Client: The target is an Hpt domain-containing protein from an unclassified Arthrobacter.

Target sequence: MVVHVGRTAAATFASNFLALLQDRLTQVQTALGTANLAAALGAVLSLKTSSAMVGAEQLTRYCTGLEKELREGRIPNADALPRIAADLRPALTDVLASMPPDADG

Starting minibinder: MKFEDAKKLGFNVEVKEKEDKVIVILENEKGKKALIAELDGDGKYTFSFYDAKEEDGEIKFPKAKVPMTKEEALNVLEDNIEFFVLDLL

This is the structural model for those sequences.
């Protein structure tokens, strides 16, 4: 009998992304508020990468804009970041809630 | 979290840096994950994450393709190990 592996790996990653999202947002906002360009770029790249992995296209594009300004030595305006993240939470939560349970369970 | 934080939690963490690739291997008694950033022909790093313990192949996570330097890619890999530490604890 072949053991069926569910598709929980992608769902688990997305769930962990949501669990860590506020900390990642705080890291970006703190670095921007203290004008620490290197820390801000690192935090933005990490958020951009994980958001791309969960398919959060709007957040990924927003982070790309932040990244460009930081690489040019400017402190970007990230005022829309909390709203974009707030829109993302229910959308991703709904996707996770609609996923069927593992058929072997 | 940082590599040292994962080591304090009982993980073995191995970092391999090559000219066009950075590999982080995260392992404990429950499993082994490989986090890879590989430079492609258009100057972007493709991020791929694998579960190497449980099957003949890999569990496929979504991939991300992001322009950055190798040092930046290593930092992104380090920042993202926490996603898999949560799976293995």
């Amino acid at each position: 009998m072949v053991v069926h592996v569910g598709r929980t790996a992608a769902a688990t990653f997305a769930s962990n992304f949501l669990a860590l999202l506020q900390d990642r947002l705080t890291q970006v906002q703190t670095a921007l508020g203290t004008a620490n360009l290197a820390a801000a770029l690192g935090a933005v790249l990490s958020l951009k990468t994980s958001s791309a992995m969960v398919g959060a296209e709007q957040l990924t594009r927003y982070c790309t804009g932040l990244e460009k300004e930081l690489r040019e030595g400017r402190i970007p305006n990230a005022d829309a970041l909390p709203r974009i993240a707030a829109d993302l939470r229910p959308a991703l939560t709904d996707v996770l809630a609609s996923m069927p349970p593992d058929a072997d369970g | 979290m940082k590599f040292e934080d994962a080591k304090k939690l009982g993980f073995n963490v191995e970092v391999k840096e090559k000219e066009d690739k950075v590999i982080v291997i995260l392992e404990n008694e429950k499993g082994k994950k490989a986090l890879i950033a590989e430079l492609d022909g258009d100057g972007k790093y493709t991020f791929s994450f694998y579960d190497a313990k449980e099957e003949d192949g890999e569990i496929k996570f979504p991939k991300a393709k992001v322009p950055m330097t190798k040092e930046e890619a290593l930092n992104v890999l380090e920042d993202n190990i926490e996603f898999f530490v949560l799976d293995l604890l």

Consultant: All structures and binding changes here come from a model's predictions for each variant, not from measurements.

Client: What does E72I do to the binder?

Consultant: The predicted effect is strongly negative. In the binder's second helix, E72 rests against the target's L45 and forms a salt bridge with its R71. Isoleucine cannot pair with arginine, which may be why the model finds no reliable binding arrangement. E72 stays.

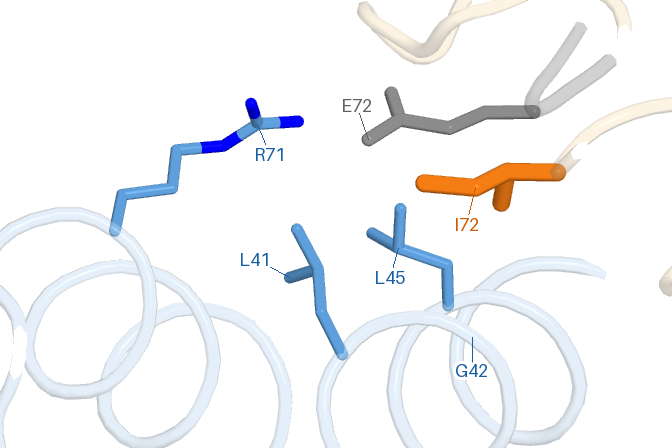
E72I near target L41, G42, L45 and R71, with the old side chain gray, the new one orange and target residues blue. Only one of the repeated predictions is pictured each time, with dashes for its possible hydrogen bonds; the text counts only contacts that most of the models share.

Client: What about P67K?

Consultant: It is predicted to be helpful, and this variant becomes the current lead. The proline, in the binder's fifth strand, only grazes the target's K48, E67 and R71, and the lysine grazes just E67 and R71. Such faint contacts do not explain the gain.

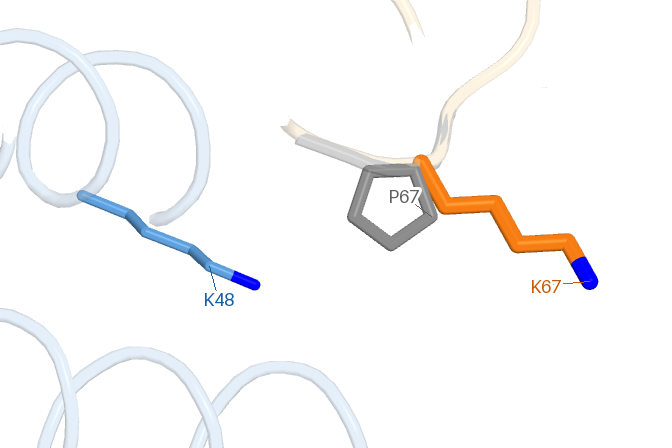
P67K beside target K48.

Client: And F49Y, A64E, E72Y and D87N together?

Consultant: The combination is predicted to be very harmful and is dropped. In the current lead, strand residue F49 lies against the target's F13 and M53, A64 skims its T49, A52 and M53, E72 pairs with its R71, and helix residue D87 hydrogen-bonds to its N16. The variant has no dependable docked structure. Losing E72 is a plausible cause, but the substitutions cannot be separated.

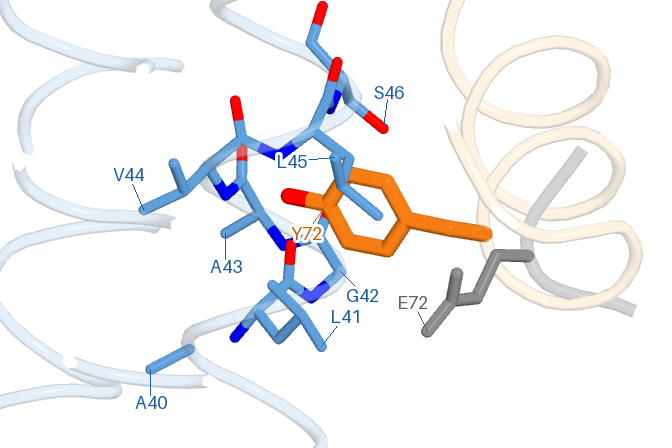
E72Y, overlaid on the earlier design's pose, with target residues A40 through S46.

Client: How does N80D fare?

Consultant: The predicted effect is large and positive, making this the current lead. On the second helix, N80 brushes the target's F13, S46 and S50, whereas aspartate brushes its R24. The binder's A64 also settles against target A52 and M53. A negative charge near the arginine may help, although no salt bridge appears in this variant.

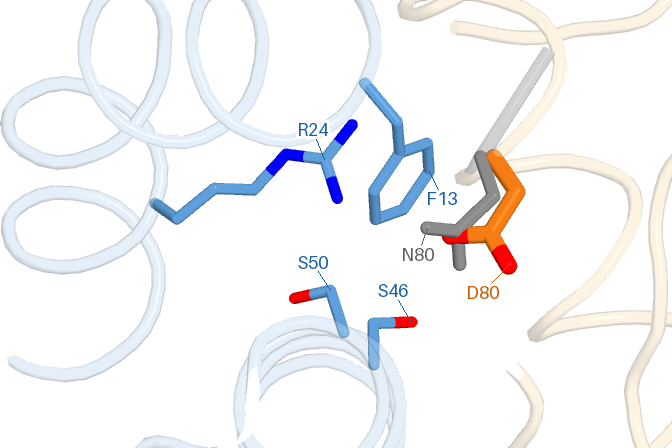
N80D with target F13, R24, S46 and S50.

Client: What happens with A37V?

Consultant: It is predicted to be harmful, so alanine stays. Neither residue at this third-strand position keeps any contact with the target. Valine's extra bulk might disturb the binder's own fold, but the interface offers no explanation.

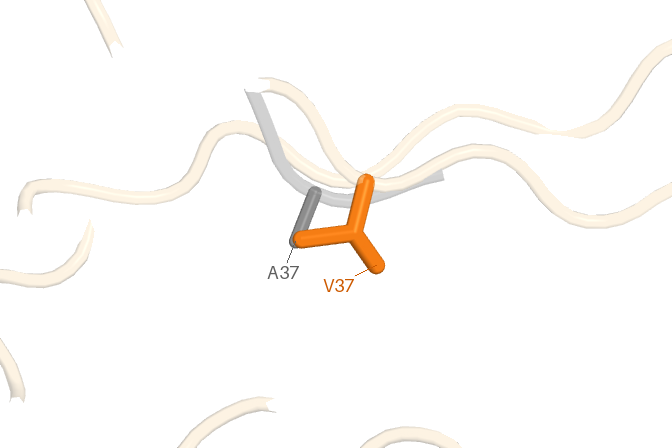
A37V, with no target residue close enough to draw.

Client: And E72D?

Consultant: The predicted effect is strongly negative, and the current lead stands. Aspartate still lies against the target's L45, but the salt bridge to its R71 disappears. The charge is unchanged and the side chain is a carbon shorter, which suggests that reach matters as well as charge.

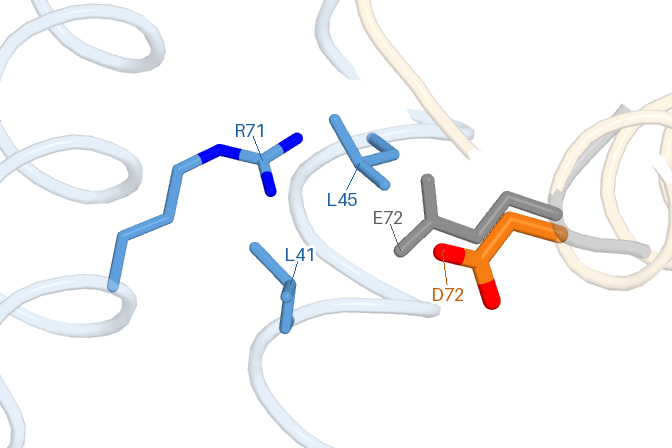
E72D with target L41, L45 and R71.

Client: What about E72K?

Consultant: It is predicted to be very harmful and is discarded. The model cannot place this binder with confidence. Lysine has the length to run along the target's L45, but it would bring a positive charge toward the target's R71, probably replacing attraction with repulsion.

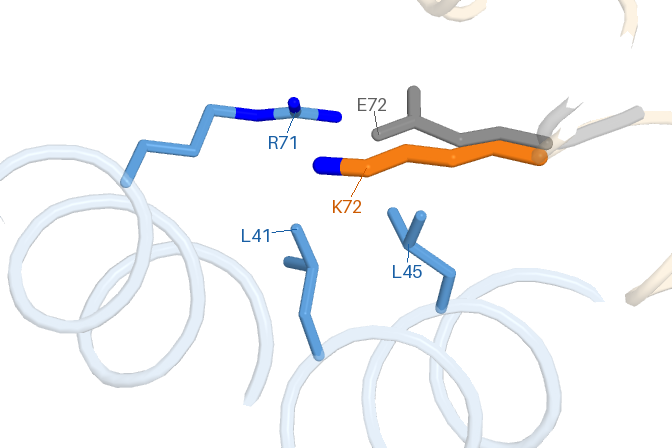
E72K, overlaid on the earlier design's pose, with target L41, L45 and R71.

Client: How does K60H turn out?

Consultant: It is predicted to be harmless, with no gain, so K60 remains. This loop lysine leans on the target's A9, while histidine hardly reaches it. That contact appears to contribute little.

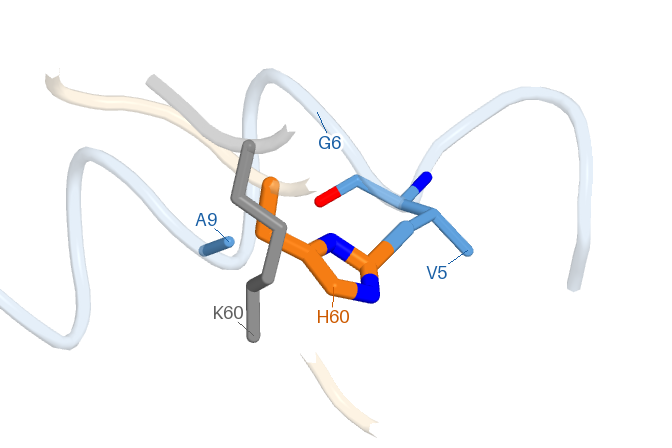
K60H with target V5, G6 and A9.

Client: And V76Q?

Consultant: The predicted effect is large and negative, so valine is retained. From the second helix, V76 fits against the target's L45, S46 and T49. Glutamine keeps S46 and T49 and hydrogen-bonds to the S46 backbone, but loses L45. The bond from binder D87 to target N16 also goes. A new hydrogen bond apparently cannot make up for a compact hydrophobic fit.

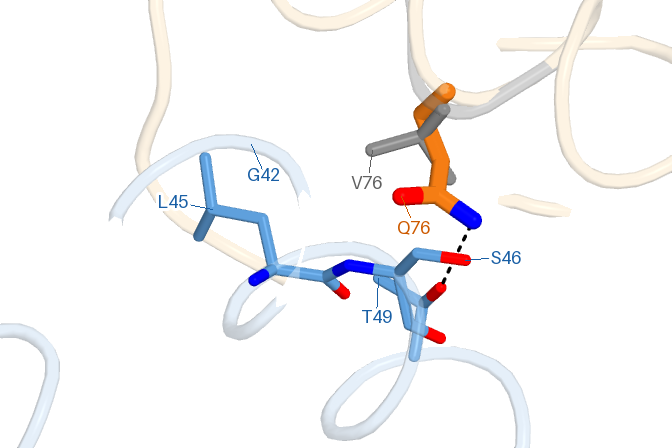
V76Q with target G42, L45, S46 and T49.

Client: What does D79N do?

Consultant: The predicted effect is neutral, and D79 stays. Either helix residue sits against the target's S46, hydrogen-bonds to it, and uses its own backbone to bond with target R24. Binder P62 also picks up contact with target A10, to no evident benefit. Position 79 seems to depend on hydrogen bonding more than charge.

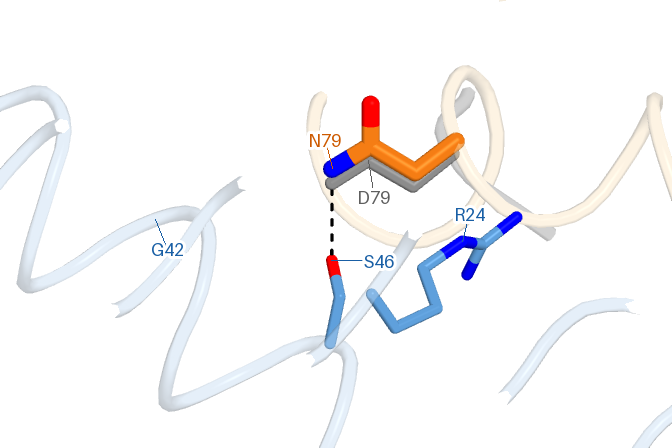
D79N with target R24, G42 and S46.

Client: What about K63R?

Consultant: It is predicted to be harmless but no improvement, leaving the current lead unchanged. Both positively charged side chains merely skim the target's A52 and M53 from a binder loop.

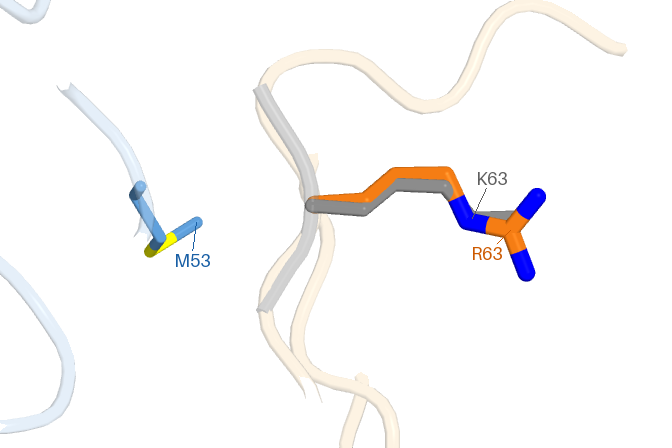
K63R beside target M53.

Client: And E72H?

Consultant: This substitution is predicted to be harmful and is set aside. Histidine loses the salt bridge to target R71 but lies against target L41 and L45, and binder M68 gains contact with L45. That extra packing may explain why the loss is milder than with isoleucine, aspartate or lysine.

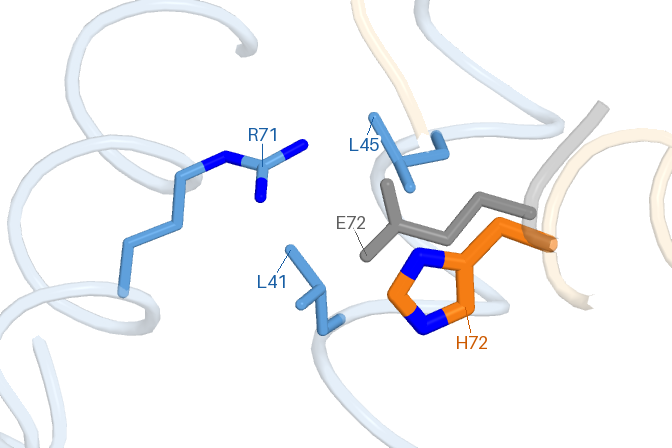
E72H with target L41, L45 and R71.

Client: How do F49Y, I59P, V66I and L86M fare together?

Consultant: Their predicted effect is positive, and this variant takes over as the current lead. On the strands, Y49 keeps phenylalanine's contacts with target F13 and M53, and I66 keeps valine's with target K48 and T49. On the helix, M86 covers target N16 and L20 as leucine does. Loop position 59 has no lasting target contact before or after.

Elsewhere, binder D80 now forms a salt bridge with target R24, while binder A64 leaves target A52. The bridge may contribute, but no single substitution can take the credit. F49Y is evidently tolerable in this company, despite its presence in the earlier combination.

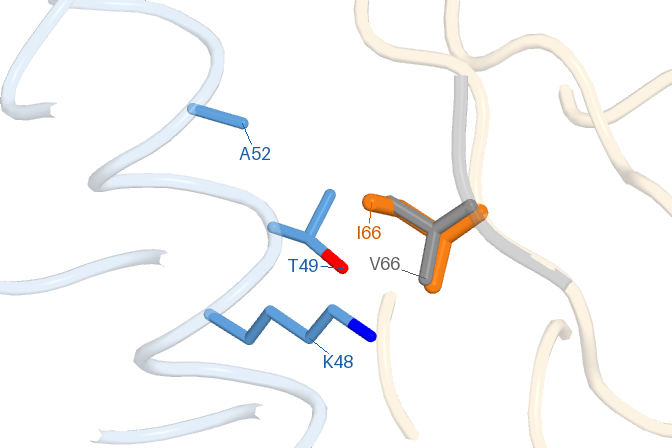
V66I with target K48, T49 and A52.

Client: What happens with F61I?

Consultant: It is predicted to be helpful and joins the current lead. Like phenylalanine, isoleucine reaches from its loop to the target's A9 and F13, while neighboring binder P62 loses contact with target M53. This hydrophobic patch seems not to require an aromatic partner. The smaller side chain may fit better, though the contacts do not show why.

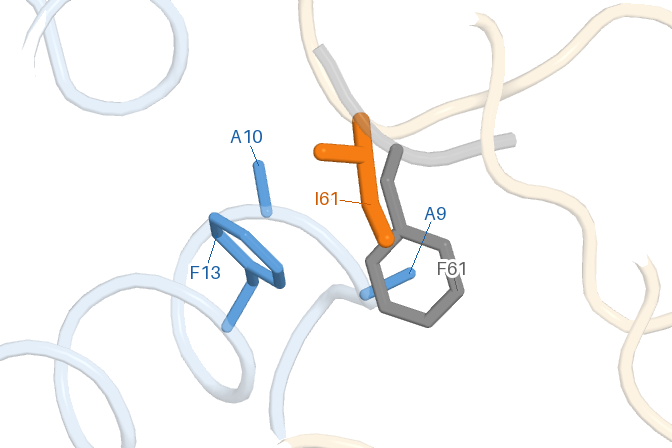
F61I with target A9, A10 and F13.

Client: And K63Q?

Consultant: The predicted effect is negligible, so lysine remains. Both residues make only glancing contact with the target's M53, and the positive charge on this loop looks dispensable.

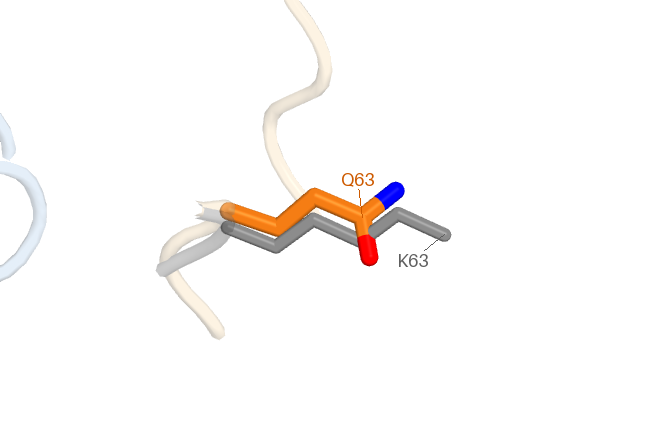
K63Q, with no target residue close enough to draw.

Client: What about F47L?

Consultant: It is predicted to be harmless, without an advantage, and F47 is kept. From the fourth strand, phenylalanine presses on the target's T49 and M53, which leucine scarcely reaches. Binder P62 regains its contact with M53, perhaps compensating.

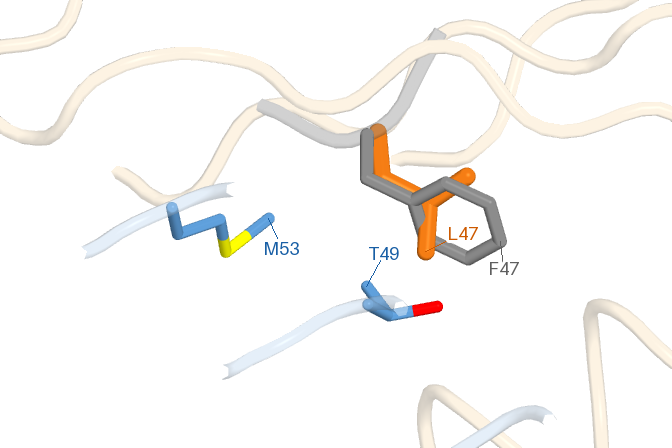
F47L with target T49 and M53.

Client: How do K63P, V76F, E82D and F83Y turn out together?

Consultant: The predicted effect is strongly negative, and none is carried forward. The model gives no trustworthy complex. In the current lead, loop residue K63 only grazes target M53, but the others sit on the binding helix. V76 meets target L45, S46 and T49, and E82 meets target L20. F83 nestles among target F13, N16, F17, L20, R24 and S50, with its backbone bonded to N16.

A ring at 76 or a hydroxyl at 83 could crowd these sites, aspartate shortens the reach at 82, and proline could strain the loop. Which matters is unresolved.

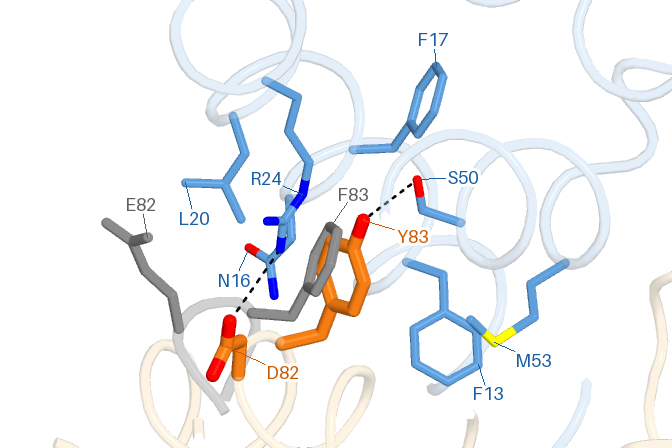
F83Y and E82D with target F13, N16, F17, L20, R24, S50 and M53.

Client: And K67R?

Consultant: It is predicted to make essentially no difference, so the binder keeps K67. Either positive side chain stays at the fringe of the interface, just brushing the target's E67 and R71.

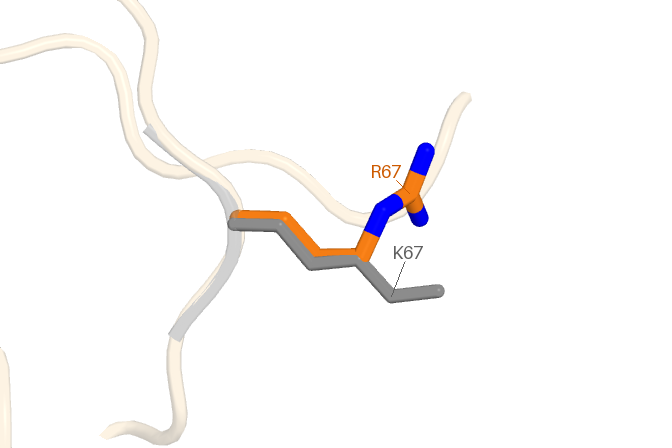
K67R, with no target residue close enough to draw.

Client: Which design is best overall?

Consultant: The current lead, carrying F49Y, I59P, F61I, V66I, P67K, N80D and L86M. Its predicted binding is far better than that of the starting design, and its interface is modelled with confidence.

Final sequence: MKFEDAKKLGFNVEVKEKEDKVIVILENEKGKKALIAELDGDGKYTFSYYDAKEEDGEPKIPKAKIKMTKEEALNVLEDDIEFFVMDLL

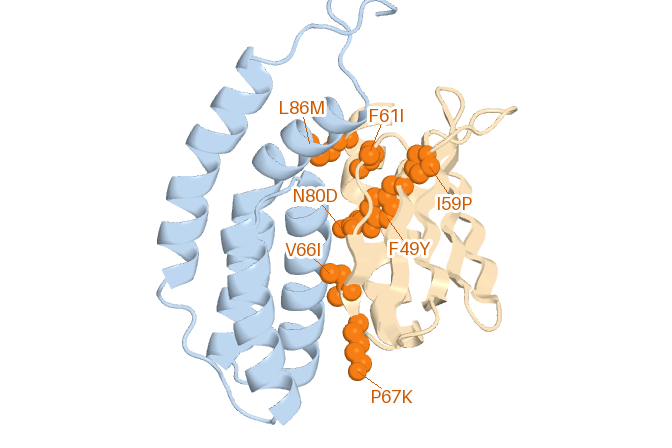
The final complex, with the target pale blue, the binder pale orange and side chains that differ from the start as orange spheres.

Client: What does this target want from a binder?

Consultant: The predictions favor a helix with hydrophobic contacts and well-placed acidic groups. Glutamate at binder position 72 spans target L45 to reach R71, and every replacement tried does worse. Aspartate is favored at 80, near target R24. Compact valine at 76 suits target L45, S46 and T49. F83 fills the patch around target F13, F17 and L20, flanked by E82 and M86, though none of these is tested alone. Position 79 can bond to target S46 as aspartate or asparagine, and D87 bonds to target N16.

Beside the helix, the predictions favor largely hydrophobic side chains: phenylalanine or leucine at 47 and an aromatic at 49 near target M53, isoleucine at 61 against target A9 and F13, and I66 along target K48. Lysine or arginine serves at 67, while 60 and 63 tolerate the substitutions tried. The changes to avoid, according to the model, are shortening, neutralizing or reversing the acid at 72, putting a long polar side chain like glutamine at 76, and replacing A37 with valine, even though it lies away from the target.